Biochemist: The target is a PD(D/E)XK endonuclease domain-containing protein from Rhodobacterales.

Target sequence: MQQLFLPNMVMPSRPMEIRDAREALAMYPKMSTPDLCRYAKYLGSAAELLVDSIFMRLGERVYPMPEHERHDRVLILPDDTPVRVQVKTRHSVNANGDYVFNLRQRSERGSTGRGPYAATDFDILAMAILAEGVVRFTADWHSRHVVHVSEITHLRRNPRASLDAALARLGHTDAIPGGWDHDLDLAA

Starting nanobody, numbered sequentially along the chain: QVQLQESGGGLVQPGGSLRLSCAASGSTGNILSMGWYRQAPGKQREQVATIFDNGGTFYADSVKGRFTISRDNAKNTVYLQMNSLKPEDTAVYYCNARALTRGGRAERSWGQGTQVTVSS

Computed backbone of the complex, before any changes:
């Protein structure tokens, strides 16, 4: 049985520091940079749970992965295909109103194409904006992704649009494979 | 275009073992994942085990701990080691590959299937 893992926070402050983790997290998203770093694992887990919540509201089957795996979730499609999902979160915008998601590539070559070095740790990136409670999904192979604040209302109203676009790029549509069904009919 | 050739199916007693092989040929440079699906008579096809291009794996709950998927990248071949076989594992086993096309879409390729029968 895989143990359900909640983040283990180092909750106690030093004895002489009168600061409650609850108090710091209540300031989210207006937490100081040191506090964001201090509670990064907790906030990252919250973003993963946000993504789970959105998948479930969309009727999708999602499975968590142990922390040592390279991707956070597996999405199981209606045809039983497993798709790897990596969750990334950002807490604040830059001066241009952009949430910027930078990805570390496995390859030393550039990040823009899918060549003979196209191995990745995931198939879909879930760009979670925890403060807004929204996610944008993508299957685009870029090292840098940007979500501008002007997208937030659309992402909130229609989270399925970006998920469907990402799945379509991976070759997953709602259509049942025709050749496969033909073989099943012959067996019956 | 990826072509898949399965081998290794057969008849085995409960508790026995089999090893399935799936050799991929053709345009194999953009394979995202390979894996095994199975279909028993009167049942829907189900995923058994998948190995991704980064070496990560995913197993159906019903086979965890008994089946192991592995890949030989030099041969573009995927193996399914099936141990502690049960009558419920009886099915046609299909190899599957997903590969990117030039247009950036993933397409599925299927093998013809190999029968695995577990009975006394």
């Amino acid at each position: 049985m895989q143990q359900l893992f909640l983040p283990n926070m180092v909750m106690p402050s030093r004895p002489m520091e009168i600061r409650d983790a609850r108090e710091a997290l209540a300031m989210y998203p207006k937490m100081s940079t040191p506090d964001l770093c201090r509670y990064a694992k907790y906030l990252g887990s919250a973003a993963e749970l946000l993504v789970d919540s959105i998948f479930m509201r969309l009727g999708e089957r999602v499975y968590p992965m142990p922390e040592h795996e390279r991707h956070d979730r597996v999405l199981i499609l209606p045809d039983d295909t497993p798709v790897r999902v990596q969750v990334k979160t950002r807490h604040s915008v830059n001066a241009n109103g952009d949430y910027v998601f930078n990805l570390r590539q496995r390859s030393e070559r550039g990040s823009t194409g899918r060549g003979p070095y196209a191995a990745t740790d995931f198939d879909i990136l879930a760009m979670a904006i925890l403060a807004e409670g929204v996610v944008r999904f993508t299957a685009d192979w870029h090292s840098r992704h940007v979500v501008h604040v002007s997208e937030i209302t659309h992402l909130r109203r229609n989270p399925r649009a970006s998920l469907d676009a990402a799945l379509a790029r991976l070759g997953h549509t709602d259509a049942i494979p025709g050749g496969w069904d033909h073989d099943l009919d012959l067996a019956a | 275009q990826v072509q898949l050739q399965e081998s290794g199916g057969g008849l085995v007693q409960p508790g026995g073992s089999l090893r399935l092989s799936c050799a991929a040929s053709g345009s194999t440079g953009n394979i995202l994942s390979m894996g095994w699906y199975r279909q028993a008579p009167g049942k829907q096809r189900e995923q058994v085990a998948t190995i991704f291009d980064n070496g990560g794996t995913f197993y159906a709950d019903s086979v965890k701990g008994r089946f192991t998927i592995s890949r030989d990248n030099a041969k573009n071949t995927v193996y399914l080691q099936m141990n502690s076989l049960k009558p419920e594992d009886t099915a046609v086993y299909y190899c599957n590959a997903r590969a990117l096309t030039r247009g950036g879409r993933a397409e599925r390729s299927w093998g013809q299937g190999t029968q695995v029968t577990v009975s006394s």

Structural biologist: All structures and binding changes here are computed, not measured.

Biochemist: What does R98L do in the nanobody's CDR3?

Structural biologist: Predicted affinity decreases sharply. R98 hydrogen-bonds to the target's H172 and L170 backbone, which a leucine side chain cannot do. The mutant has no reliable placement on the target.

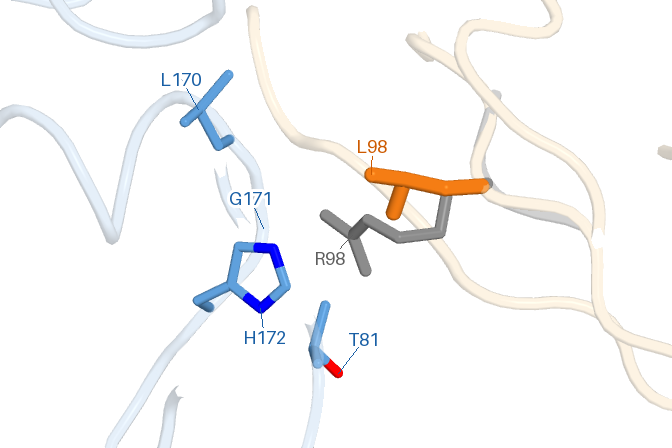
R98L overlaid on the baseline pose near L170 and H172, with the old side chain gray, the new orange and target residues blue. In every panel, a dashed line is a polar contact in that particular model; the text follows the consensus of the predictions, so the two can differ.

Biochemist: What about D53R in CDR2, with L100W, A106F and R108K in CDR3?

Structural biologist: The modelled interaction gets much weaker. Binder D53 and R108 form salt bridges with target R84 and D79, A106 rests against target L170, and L100 has no stable partner. Arginine at 53 might repel R84, but the new pose is uncertain and no change is isolated.

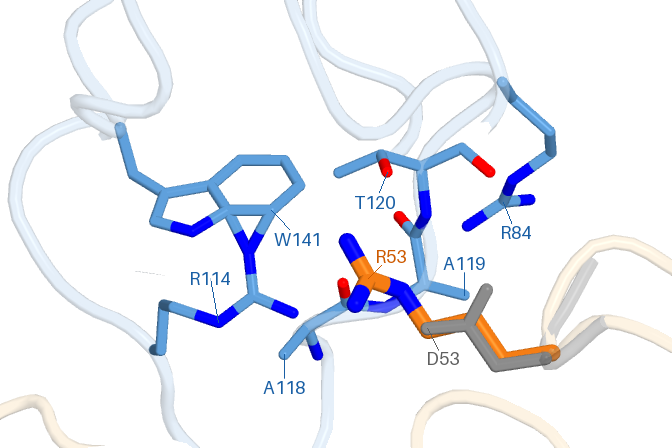
D53R overlaid on the baseline pose near target R84 and T120.

Biochemist: And R98T?

Structural biologist: It is expected to reduce affinity greatly, leaving the binding mode unresolved. Threonine can hydrogen-bond, but is probably too short to reach the target atoms arginine does.

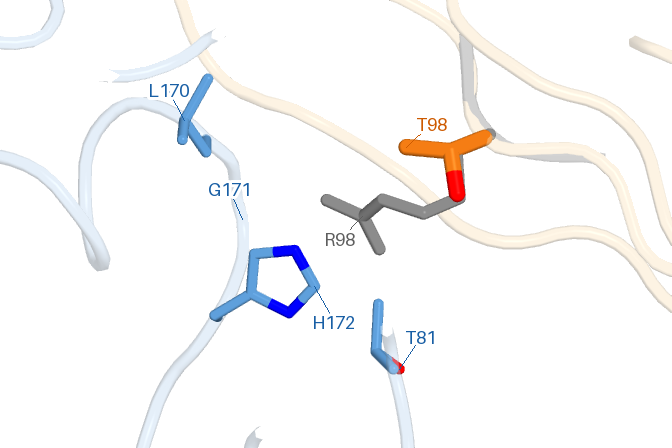
R98T overlaid on the baseline pose near target L170 and H172.

Biochemist: Suppose we combine N54D in CDR2 with L100I, R105G and R108Q.

Structural biologist: The predicted effect is strongly negative. Binder N54 hydrogen-bonds to target R84, D121 and the T120 backbone, while R105 only grazes the target. R108 also gives up its charge. Without a dependable pose, the blame cannot be divided.

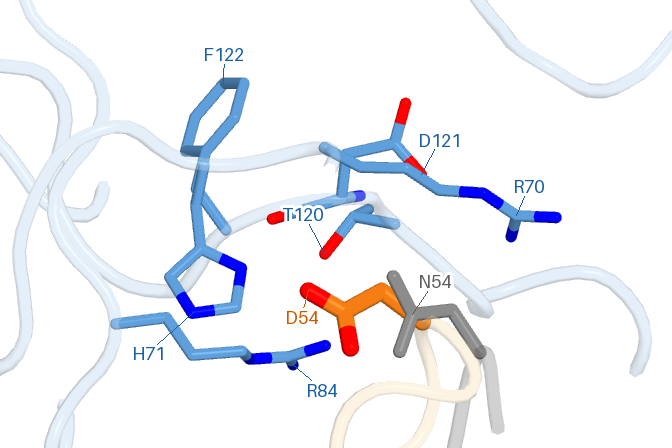
N54D overlaid on the baseline pose near target R84, T120 and D121.

Biochemist: How does R108Q fare alone?

Structural biologist: It is predicted to be very harmful. Glutamine stays polar but cannot form the salt bridge to target D79, and the nanobody no longer docks convincingly. This change could suffice to explain the previous result.

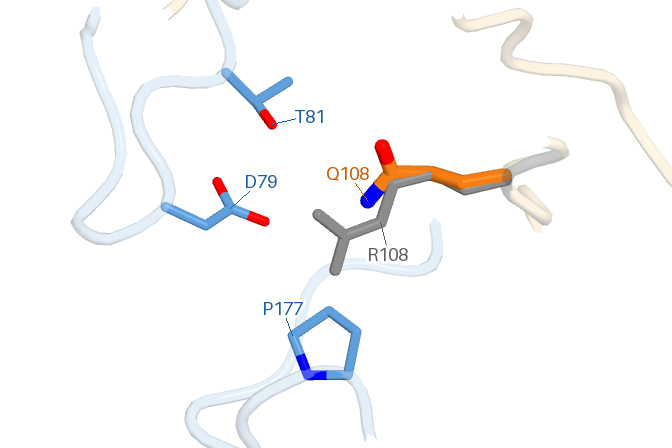
R108Q overlaid on the baseline pose near target D79 and T81.

Biochemist: What about N30S in CDR1, plus R98H, L100W and R108L?

Structural biologist: Predicted affinity falls steeply, with no trustworthy pose. Binder N30 and L100 have no consistent contacts to lose, so replacing the arginines that reach target H172 and D79 is the likelier cause.

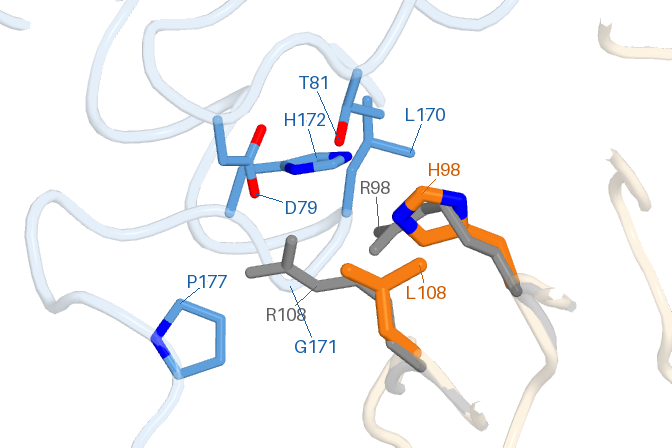
R108L and R98H overlaid on the baseline pose near target D79, L170 and H172.

Biochemist: What does L32R do in CDR1?

Structural biologist: It is expected to enhance affinity, and becomes the baseline. Leucine merely brushes target R84. Arginine forms a salt bridge with target D123 and hydrogen-bonds to T120 and the F122 backbone, apparently outweighing the like charge of nearby R84.

The pose shifts, and binder R98 also pairs with D123. Binder N54 loses its hydrogen bond to target R84, F58 leaves P82, and A106 loses its backbone bond to R169.

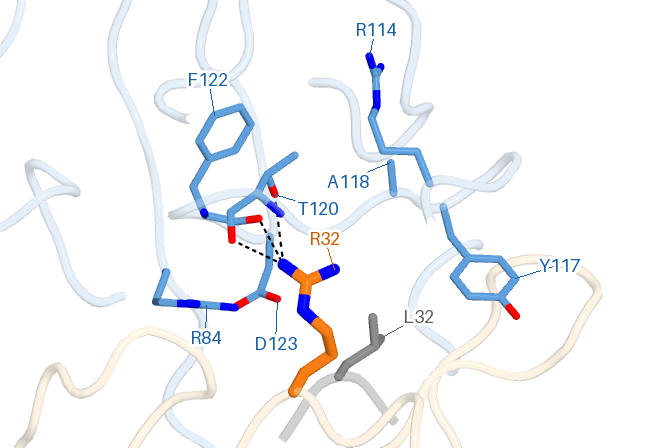
L32R with target R84, T120, F122 and D123.

Biochemist: And F52E, in CDR2?

Structural biologist: The modelled interaction becomes far weaker. The binder's ring lies against target P82 and R84. Glutamate might seem a partner for R84, but it removes a flat packing surface that probably matters more. No clear pose emerges.

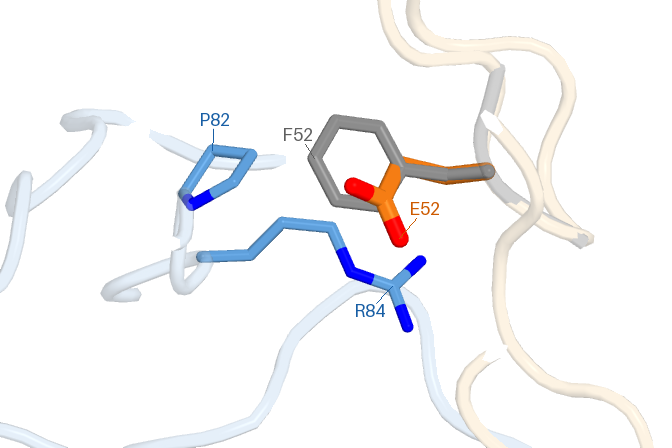
F52E overlaid on the baseline pose near target P82 and R84.

Biochemist: What happens with R98E?

Structural biologist: Predicted affinity drops heavily, and the placement is uncertain. R98 now pairs with target D123, which glutamate would presumably repel. Given the leucine and threonine results, losing arginine's reach and charge may be enough.

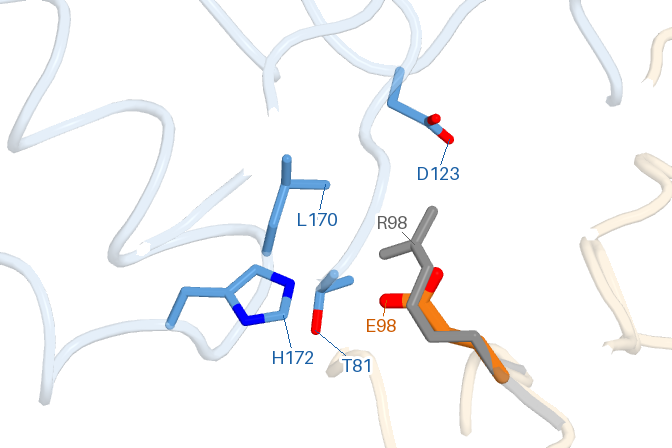
R98E overlaid on the baseline pose near target D123 and H172.

Biochemist: How about F58D in CDR2?

Structural biologist: The predicted effect is severely negative. Binder F58 covers target Y63, V74 and I76, a hydrophobic patch on the strands. A short, charged aspartate probably suits it poorly, though the mutant's arrangement is unresolved.

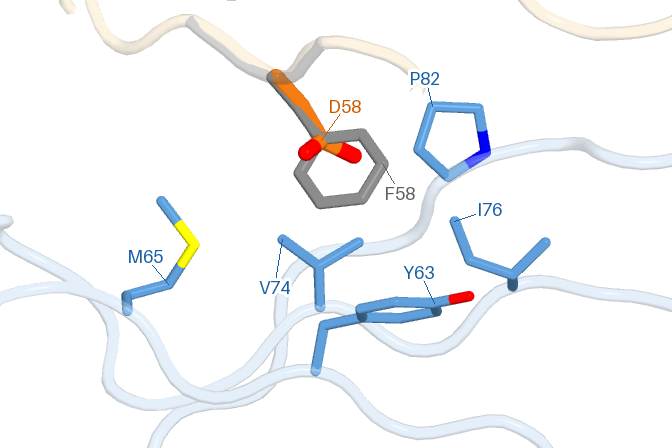
F58D overlaid on the baseline pose near target Y63, V74 and I76.

Biochemist: What does A106Y do?

Structural biologist: Predicted affinity increases, so it joins L32R in the baseline. Alanine rests against target L170. Tyrosine keeps that contact, adds a backbone hydrogen bond there, and extends to pack against and hydrogen-bond with D123, plausibly explaining the gain. Binder R98 now meets target T81 and the P82 backbone, while framework Q47 leaves P82.

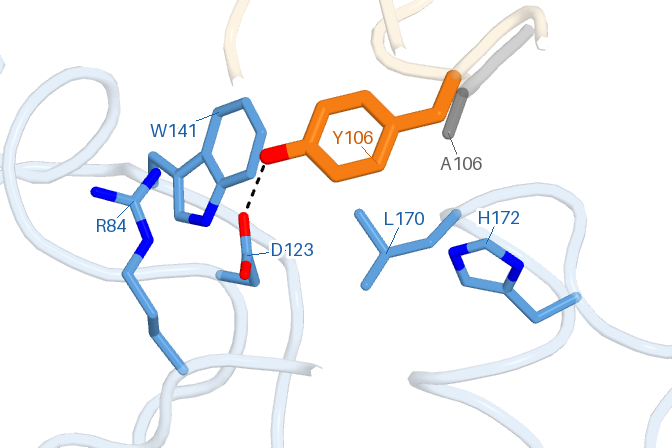
A106Y with target D123 and L170.

Biochemist: What about D53E, T57Y, L100F and R108I together?

Structural biologist: They are expected to reduce affinity substantially. In the baseline, binder D53 pairs with target R84, T57 skims M65, L100 touches W141, and R108 engages D79 and T81. Isoleucine cannot replace R108's polar bonds, but an unreliable pose leaves each change's share unknown.

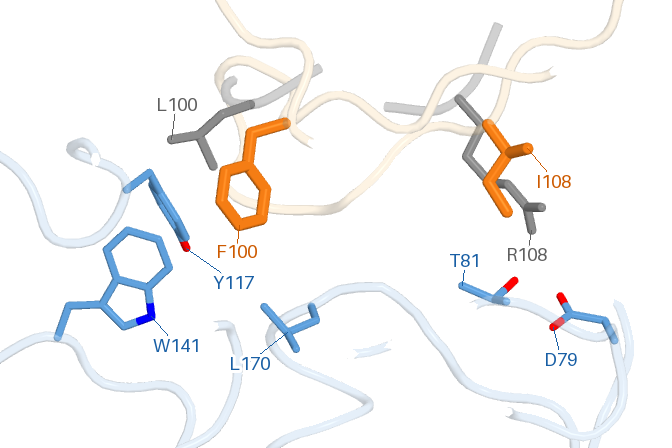
L100F and R108I with target D79, T81, Y117 and W141.

Biochemist: And D53M, F58Y, R98L and Y106F?

Structural biologist: That mutant is predicted to be very harmful, and it docks ambiguously. The binder loses the charge facing target R84, the hydroxyl bonding to D123 and the arginine reaching P82, while adding a hydroxyl at the hydrophobic patch. R98L was already unfavorable alone, so the others are hard to judge.

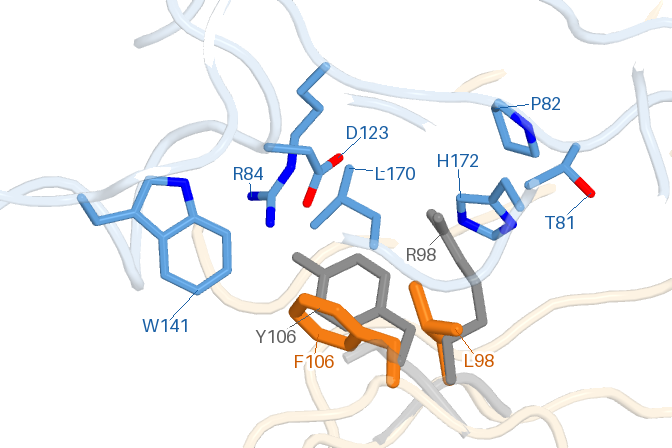
Y106F and R98L overlaid on the baseline pose near target T81, P82 and D123.

Biochemist: How does F58L fare?

Structural biologist: The modelled interaction weakens greatly, with no convincing pose. Leucine is hydrophobic too, so this and the aspartate result suggest that target Y63, V74 and I76 need the breadth of a ring.

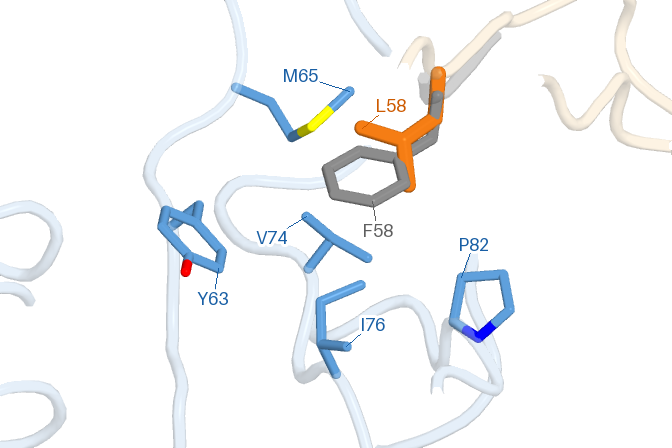
F58L with target Y63, V74 and I76.

Biochemist: What about N54D, G56Y, R102Y and Y106A?

Structural biologist: The predicted effect is positive, and all are carried forward. In CDR2, binder N54 had become peripheral, whereas D54 forms a salt bridge with target R84, despite lying near the like charge of D121. G56 hardly reaches the target, but Y56 lies across its M65, E69, H71 and V74.

In CDR3, R102 has no regular partner and Y102 only brushes target Y117. Restoring A106 gives up D123, keeps L170 packing and recovers the backbone bond to R169. The pose shifts, with framework Y37 hydrogen-bonding to target T81 and Q47 to the D79 backbone. The new CDR2 contacts may drive the gain, but no change is isolated.

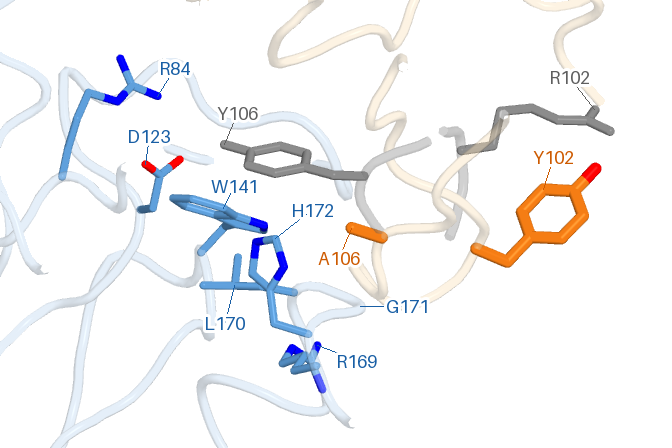
Y106A and R102Y with target D123, W141, R169 and L170.

Biochemist: And Y56T, G103K, G104S and R108F?

Structural biologist: Predicted affinity decreases. Of Y56's target partners, threonine retains only H71. Binder K103 loses glycine's backbone bond to target R169, while S104 gains packing against W141. R108, now bonded to target D174 and the G171 backbone, becomes a ring resting on T81. Any of those losses could contribute.

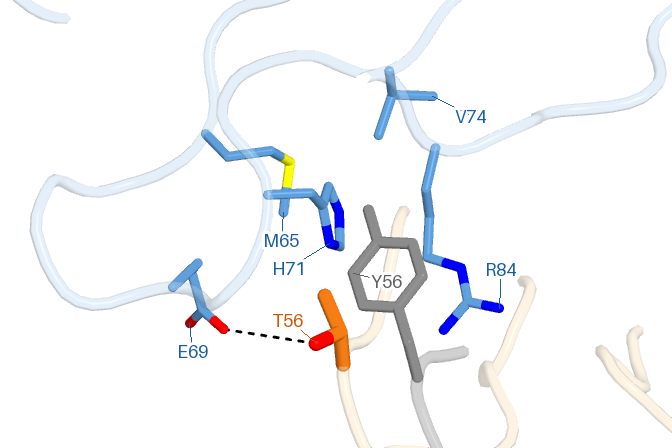
Y56T with target M65, E69, H71 and V74.

Biochemist: What does D53S do?

Structural biologist: It is expected to reduce affinity sharply. The salt bridge to target R84 disappears, and serine finds no lasting partner. Binder Y56 also slips off target V74, although R108 regains D79. The neighboring D54 apparently cannot stand in for D53.

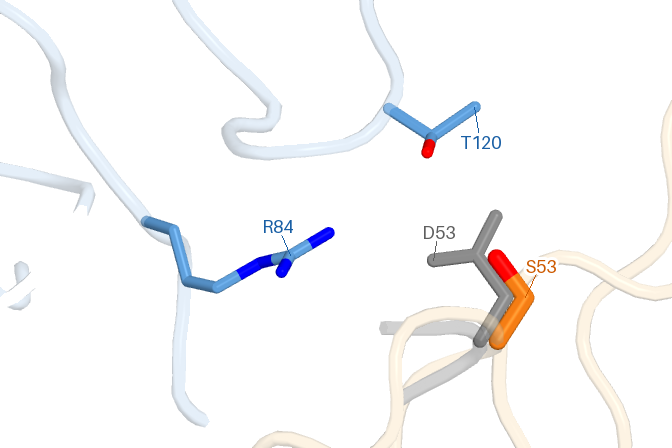
D53S with target R84 and T120.

Biochemist: Which design is best overall?

Structural biologist: The one carrying L32R, N54D, G56Y and R102Y. Its predicted affinity is far above the start's, and its interface is modelled confidently.

Final sequence: QVQLQESGGGLVQPGGSLRLSCAASGSTGNIRSMGWYRQAPGKQREQVATIFDDGYTFYADSVKGRFTISRDNAKNTVYLQMNSLKPEDTAVYYCNARALTYGGRAERSWGQGTQVTVSS

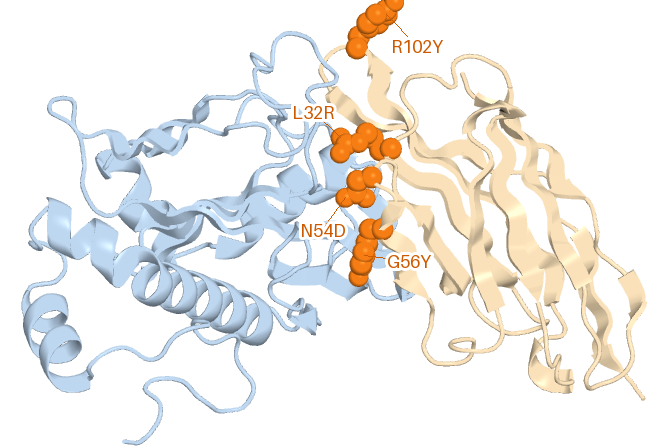
The final complex, with the target pale blue, the binder pale orange and side chains differing from the start as orange spheres.

Biochemist: What does this target want from a binder?

Structural biologist: The predictions favor an aromatic and acidic CDR2. Binder F52 covers target P82 and R84, and F58 covers Y63, V74, I76 and P82. D53 supplies the negative charge for R84. D54 adds another and Y56 extends the packing, though their support comes from combined changes. The framework's Y37 and Q47 hold the target's D79 to P82 stretch.

They also favor arginines at binder positions 32, 98 and 108. In the final model, R32 bonds to target T120 and R108 pairs with D174. R98 has no clear contact there, so its support comes from earlier poses. Position 106, beside target L170, accepts alanine or tyrosine, depending on context.

The predictions argue against replacing R98 or R108, removing D53's charge, or trading the rings at 52 and 58 for acids. At 58, even leucine falls short.